Client: The target is a DUF2344 domain-containing protein from a Deltaproteobacteria bacterium: MYLRFELEGDLHRTLEFIPLAVRRKLDLAGLKLSLKAWTAMTRAERLAVCHLPVDGAGDLEVYREALAGFAERAGHPAGPLEGGPLDASAWSGARIPENVAARAPNLSAAQWSALPEDARYVLFRLAEPRRGPEKLDAALRELRLAQPPP

The starting design is a 65-residue minibinder: MTPEEKERRMKELEAELEKIDRQEATARKAAIKAGLSFEKLFAVILHPMERYDVVYREYFDVKAA

This is the structural model for those sequences.
Amino acid sequence: MYLRFELEGDLHRTLEFIPLAVRRKLDLAGLKLSLKAWTAMTRAERLAVCHLPVDGAGDLEVYREALAGFAERAGHPAGPLEGGPLDASAWSGARIPENVAARAPNLSAAQWSALPEDARYVLFRLAEPRRGPEKLDAALRELRLAQPPP
Amino acid sequence: MTPEEKERRMKELEAELEKIDRQEATARKAAIKAGLSFEKLFAVILHPMERYDVVYREYFDVKAA
Repeated sequence: MYLRFELEGDLHRTLEFIPLAVRRKLDLAGLKLSLKAWTAMTRAERLAVCHLPVDGAGDLEVYREALAGFAERAGHPAGPLEGGPLDASAWSGARIPENVAARAPNLSAAQWSALPEDARYVLFRLAEPRRGPEKLDAALRELRLAQPPP
Repeated sequence: MTPEEKERRMKELEAELEKIDRQEATARKAAIKAGLSFEKLFAVILHPMERYDVVYREYFDVKAA
């Protein structure tokens, strides 16, 4: 199963936009996928890129092959991500990323370290400087994190 | 639907989603071990993914009810 948040609404039923779980996989694969490519892909192809893993040996190579084939068939080839694949250490280390800590000051290191890596990615992504706080706050509530002290 | 019926149905659907996920992972790992091309790998995971999609849409509707 792949990570889904209630803050995404009905996205995982409609697949109208690129889910956060796919955004993580694209970043790790070092690929940029346009919304035009996503929309032109079949539902089965969109489901495949949601479900295909990226964490085991050879998984990234399979994921890159899938995306390259699907996006090319759709008429909107996937391009390389600027700066190459992201390293998961940006969000999966023991330290809370600076952007997350700034916007969730009550989040403890213990709470952070207990999260699955993909949940940490979502918090990292939603804490980007140009985003408002609403989705980050919703994600923290869904994960039952960062409760204010009594 | 009563709250008890909703909870029971959600648990049933969650169990089915987990089962389908295991079936997909098994088929995919076997295809990789056999050295199948991506086209053949996609073909073997297609049915489990489509079943997952159907069950997930029911799960979403039950949860929202």

Where do they meet?

Consultant: The binder's second helix lies across a largely helical site. Binder F38, F42, I45 and M49 cover a patch including target A44, L47, A48, L52 and F70. Farther along, binder D53 pairs with target R43, while Y56 and F60 reach target R13. The first helix touches target M1 and P53.

All structures and binding outcomes here are computed, with no experiment behind them. We compare each mutant with the best design so far, the reference.

Client: Does L46F disrupt the binder's association with the target?

Consultant: Yes, predicted association is badly disrupted. In the second helix, L46 only grazes target A44. Phenylalanine rests against target E45 instead, while binder F38 loses target V62 and binder F42 loses target E45. The rigid ring may displace its neighbors.

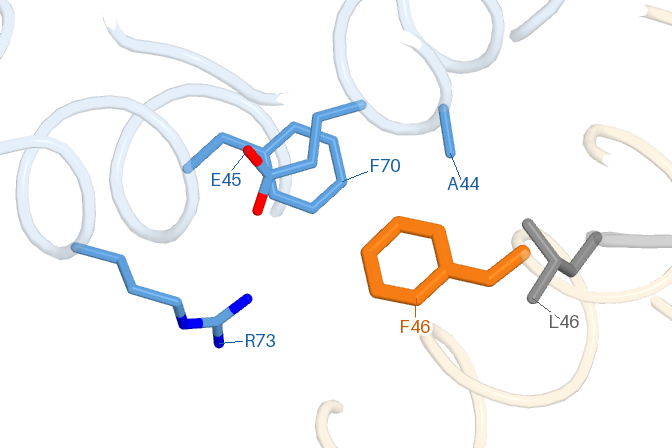
L46F, with the old side chain gray, the new one orange, and target A44, E45, F70 and R73 blue. Throughout, dashed lines are the polar contacts of just the one model drawn; some don't hold up in repeat predictions, and the text doesn't count them.

Client: Where does the Y52H mutant stand against the reference?

Consultant: About level in predicted binding. Binder Y52, also in the second helix, touches target M1, R4 and H51 and hydrogen-bonds to R4. The smaller histidine keeps only H51, so the other contacts appear dispensable. We keep tyrosine.

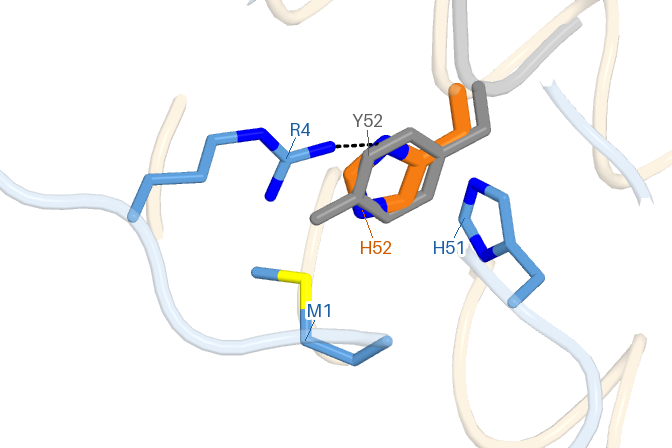
Y52H with target M1, R4 and H51.

Client: Does combining M49I and D53F sacrifice binding strength?

Consultant: Yes, a great deal of predicted strength. In the reference, binder M49 lies against target L47, A48 and H51, and binder D53 forms a salt bridge with target R43. The mutant has no reliable modelled placement, and we cannot divide the blame between the replacements.

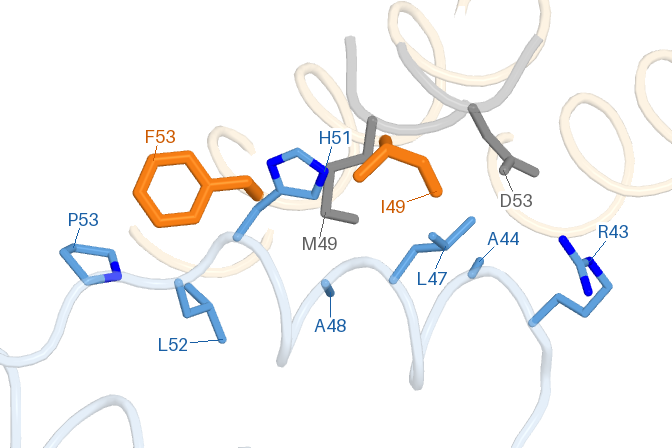
M49I and D53F with target R43, L47, A48 and H51.

Client: What happens to binding with F60K?

Consultant: It likely falls sharply. Near the end of the second helix, F60 covers target G9, D10 and R13. Lysine trades these for a salt bridge with target E6. An exposed charge pair probably cannot repay the lost packing, and target R13 may repel the new positive charge.

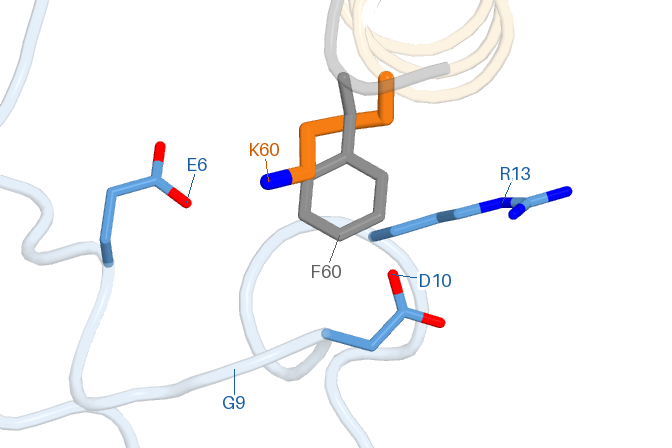
F60K with target E6, G9, D10 and R13.

Client: Does R57W disrupt association?

Consultant: Yes, severely, in the prediction. Binder R57 touches target R13 and sits near the like-charged target R43. Tryptophan removes that repulsion, contacts target H12 and R13, and hydrogen-bonds to the H12 backbone. However, binder Y52 loses its bond to target R4, Y56 loses target H12, and F60 loses target G9. The bulky ring seems to gain contacts at its neighbors' expense.

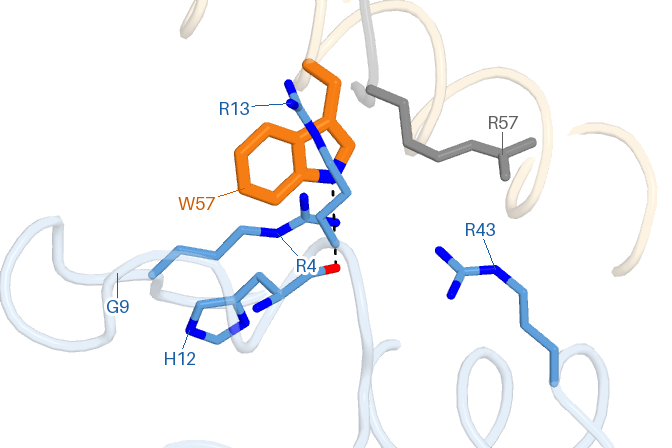
R57W with target R4, G9, H12, R13 and R43.

Client: Where does E4A stand?

Consultant: Far ahead in predicted binding, so it becomes the reference. Position 4, early in the first helix, has no steady target contact with either side chain. Elsewhere, binder F42 shifts from target A44 to E65 and A66, binder L46 settles against target A44, and binder F38 leaves target A66 and F70. Alanine favors helices, but the contacts do not explain this distant effect.

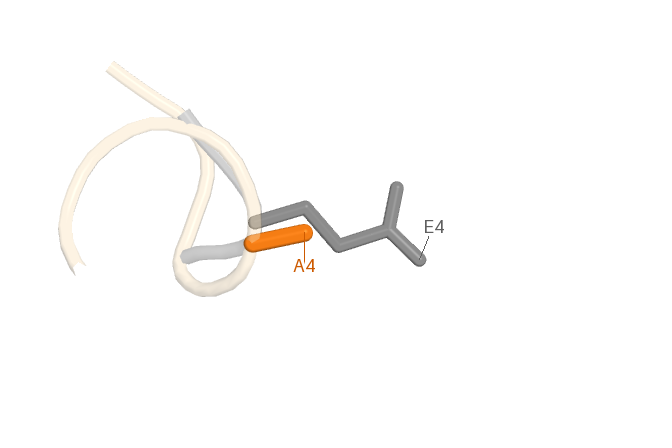
E4A, with the old binder laid onto the new pose and no target residue near enough to draw.

Client: Does L41V sacrifice strength?

Consultant: Yes, predicted strength drops steeply. In the second helix, L41 reaches target V62, whereas valine just brushes target L52. Binder F42 slips back toward target A44 and E45, and L46 loses target A44. A shorter side chain that branches next to the backbone apparently cannot support the new arrangement.

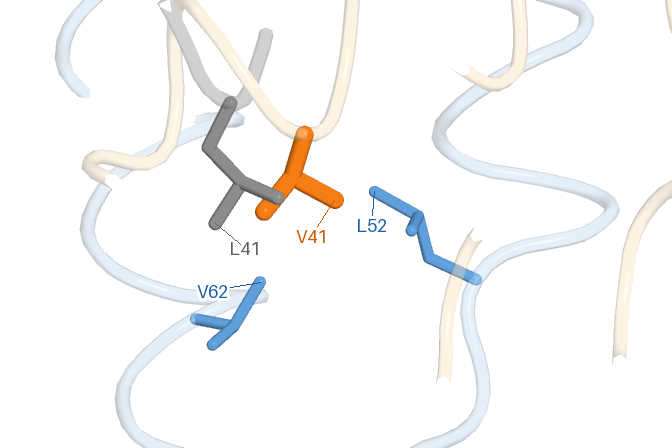
L41V with target L52 and V62.

Client: What happens with D53R?

Consultant: Binding likely goes down a long way. Binder D53 lies against target R43 and L47, forming a salt bridge with R43. With arginine, no dependable pose emerges, plausibly because attraction becomes repulsion between two positive charges.

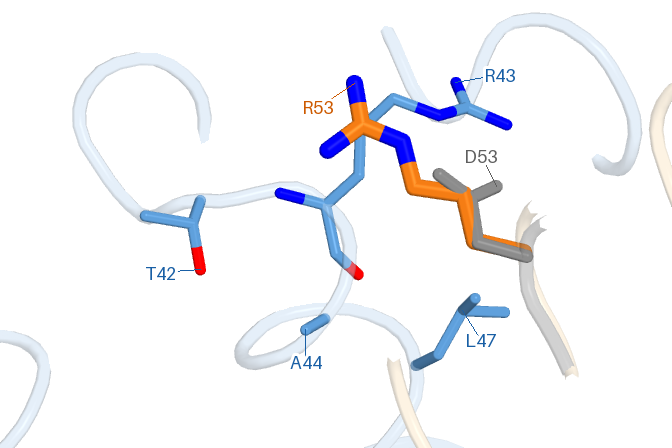
D53R laid onto the earlier design's pose, with target R43, A44 and L47.

Client: Does L46G disrupt association?

Consultant: Yes, predicted association suffers greatly. Binder L46 now contacts target A44, E45 and F70, and the glycine mutant finds no trustworthy pose. Glycine offers no side chain and tends to loosen helices. Together with L46F, this suggests a place for something of intermediate size.

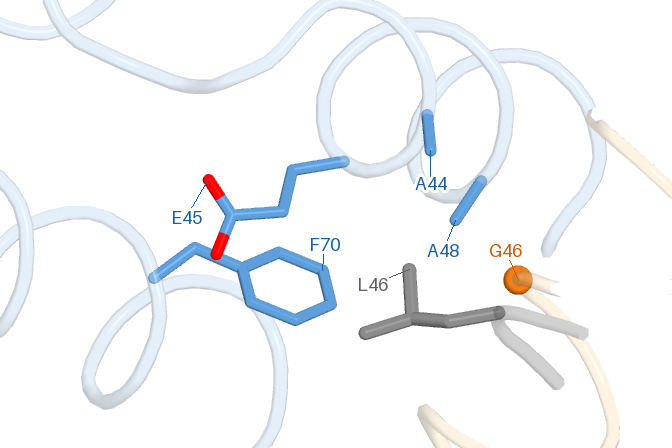
L46G with target A44, E45, A48 and F70.

Client: Where does D21L with R57Q stand?

Consultant: Ahead in predicted binding, and both replacements enter the reference. In the first helix, D21 hydrogen-bonds to the backbone of target M1; leucine instead nestles against target M1 and H51. At binder 57, glutamine scarcely touches target R43 and removes a positive charge beside it. Binder Y56 gains a bond to the target H12 backbone, though M49 loses target H51. Added nonpolar packing and reduced repulsion could both help, but neither is isolated.

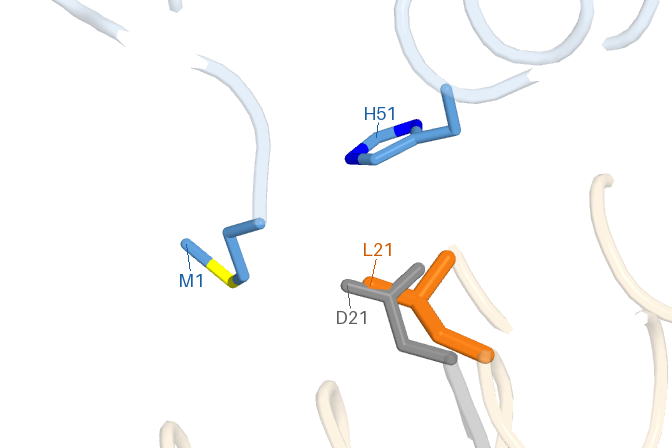
D21L with target M1 and H51.

Client: Does A15K with F38R sacrifice strength?

Consultant: No, predicted strength is roughly preserved, and the reference stays. Position 15, in the first helix, has no lasting target contact either way. Binder F38 leans on target E65; arginine keeps that contact and adds a salt bridge. Binder F42 gains target G69, while Y56 loses its bond to target Y2. The ring at 38 seems replaceable, at least in this pairing.

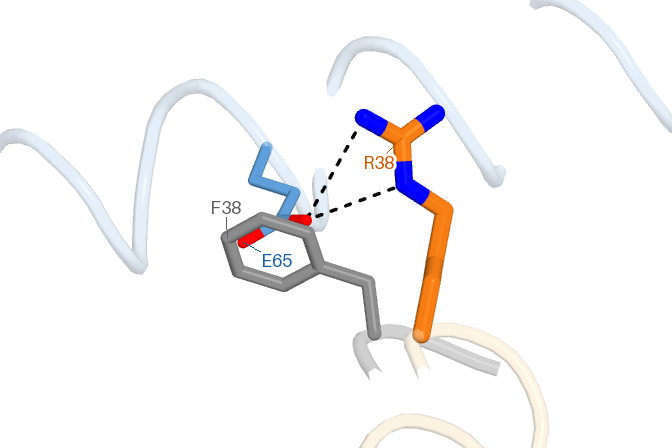
F38R with target E65.

Client: What happens with M49I alone?

Consultant: Binding likely drops heavily. Binder M49 spans target A44, L47 and A48. Isoleucine misses A44 and the pose shifts: binder F38 picks up target L52, V62 and A66, while L21 loses target H51 and F42 loses target E65. Branching beside the backbone probably fits poorly against this stretch of target helix.

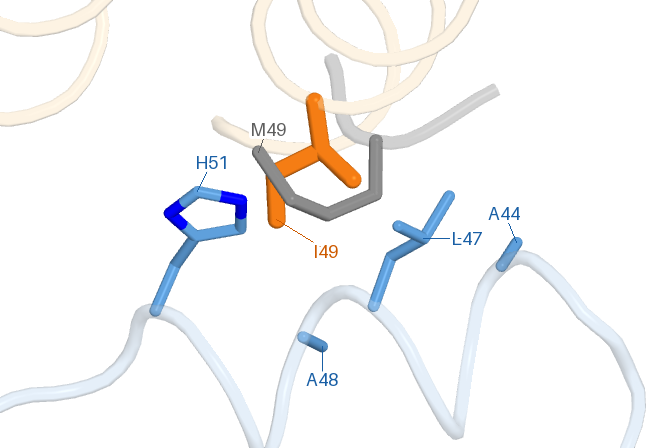
M49I with target A44, L47, A48 and H51.

Client: Does Y52M disrupt association?

Consultant: No, predicted association is essentially unaffected. Binder Y52 now touches target M1, L47 and H51, hydrogen-bonding to H51. Methionine retains only the H51 packing, as histidine does. Binder Y56 gives up target Y2 and H12 for M1 and H51, which may compensate. The reference keeps tyrosine.

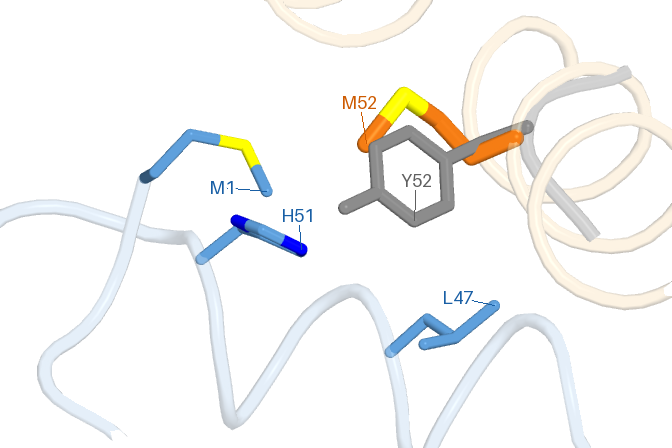
Y52M with target M1, L47 and H51.

Client: Where does E18P stand?

Consultant: About level in predicted binding, so we keep E18. This first-helix glutamate touches target M1. Proline loses that contact, as does neighboring binder L17. Proline usually strains a helix, so the tolerance suggests these peripheral contacts contribute little.

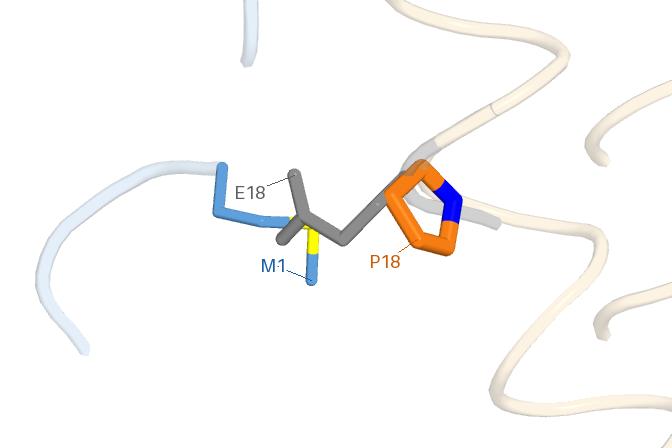
E18P with target M1.

Client: Does E18Y with M49L sacrifice strength?

Consultant: No, predicted strength holds about steady, leaving the reference unchanged. Tyrosine at binder 18 touches target M1, as glutamate does. Leucine at binder 49 keeps target A48 but drops A44 and L47. It retains less contact than isoleucine yet fares better, which points to shape: leucine branches farther from the backbone. Compensation by Y18 remains possible.

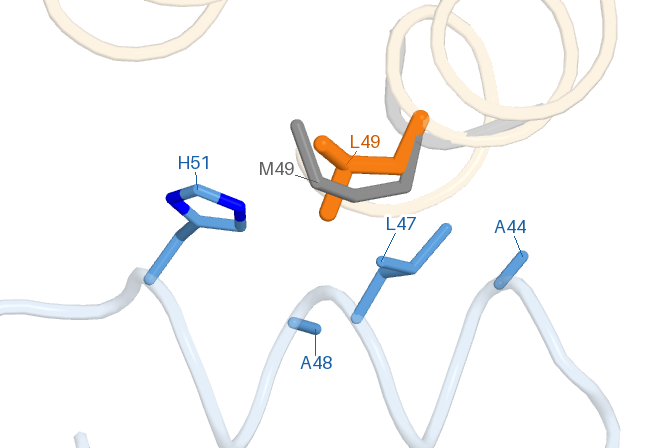
M49L with target A44, L47, A48 and H51.

Client: What happens with I45R and D53F together?

Consultant: Binding likely falls a long way, and the pose becomes uncertain. Binder I45 normally rests on target L52, so arginine brings charge to a nonpolar contact. Phenylalanine at binder 53 cannot form the salt bridge with target R43. Either could be responsible.

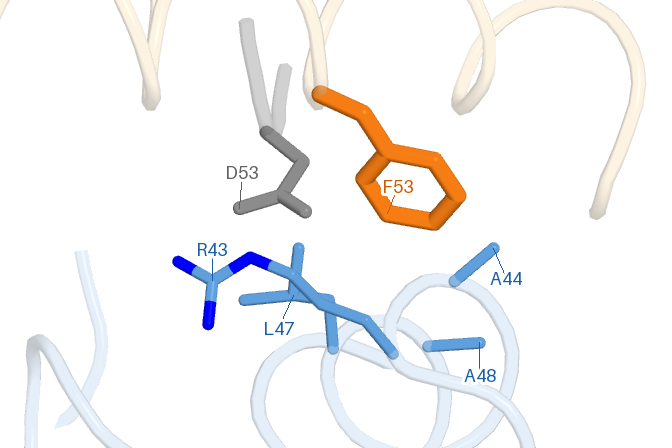
D53F with target R43, A44, L47 and A48.

Client: Does L46E disrupt association?

Consultant: No, predicted association barely changes, and we keep leucine. Glutamate loses leucine's contact with target A44 but still lies against target E45 and F70. A new salt bridge with target R73 may offset repulsion from target E45. Unlike glycine or phenylalanine, glutamate is near leucine in size, which seems to matter more here than being nonpolar.

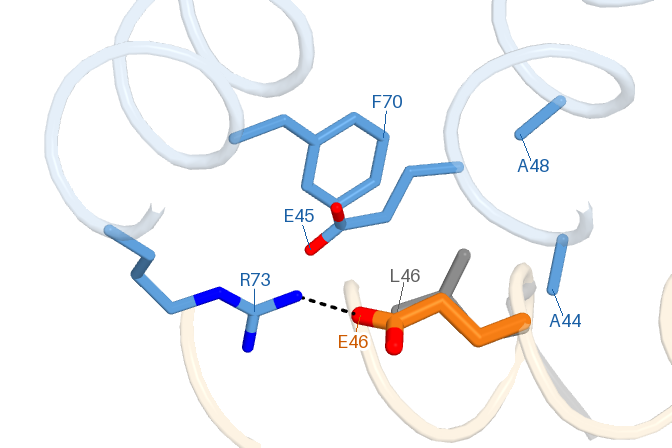
L46E with target A44, E45, F70 and R73.

Client: Where does F60M stand?

Consultant: About level in predicted binding, so F60 stays. Phenylalanine covers target H12 and R13, while methionine holds only R13. Binder Y52 gains a bond to target R4 as Y56 loses bonds to target Y2 and H12. Lysine's poor showing on the starting design suggests that uncharged packing against R13 is what counts, with the ring optional.

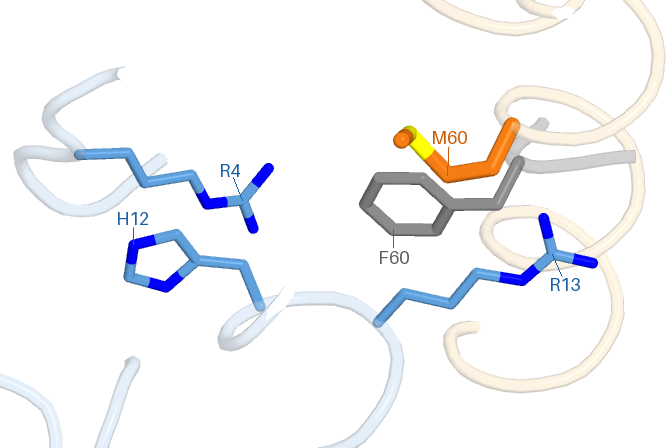
F60M with target R4, H12 and R13.

Client: Which design is best overall?

Consultant: The one carrying E4A, D21L and R57Q. Its modelled interface is confident, and its predicted binding is far better than the starting design's.

Its sequence is: MTPAEKERRMKELEAELEKILRQEATARKAAIKAGLSFEKLFAVILHPMERYDVVYQEYFDVKAA

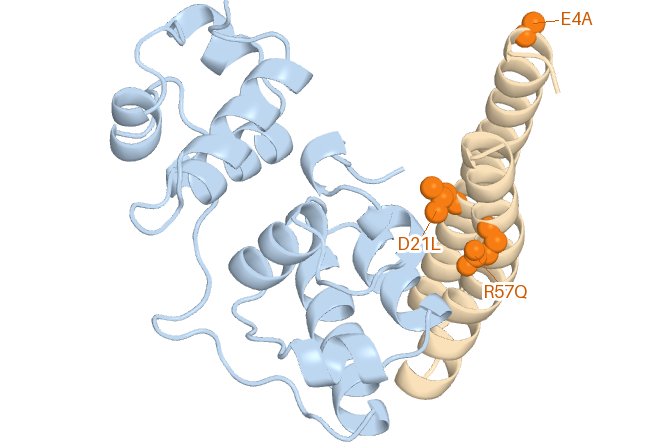
The final complex, with the target pale blue, the binder pale orange, and side chains that differ from the start as orange spheres.

Client: What does this target want from a binder?

Consultant: The predictions favor a closely fitted second helix. They prefer leucine to valine at binder 41, a medium-sized side chain at 46 facing target E45 and F70, and methionine or possibly leucine at 49 over target A48. Aspartate at 53 complements target R43, and a sizable nonpolar residue at 60 suits target R13. Binder F42, I45 and Y56 also line the interface, though none is replaced alone.

They also favor alanine at binder 4, for unclear reasons, and leucine at 21 together with glutamine at 57. Binder 18 and 52 appear tolerant, as do 15 and 38 when changed together. The predictions argue against glycine or phenylalanine at 46, isoleucine at 49, tryptophan at 57, and positive charge at 53 or 60, where the target presents arginines of its own.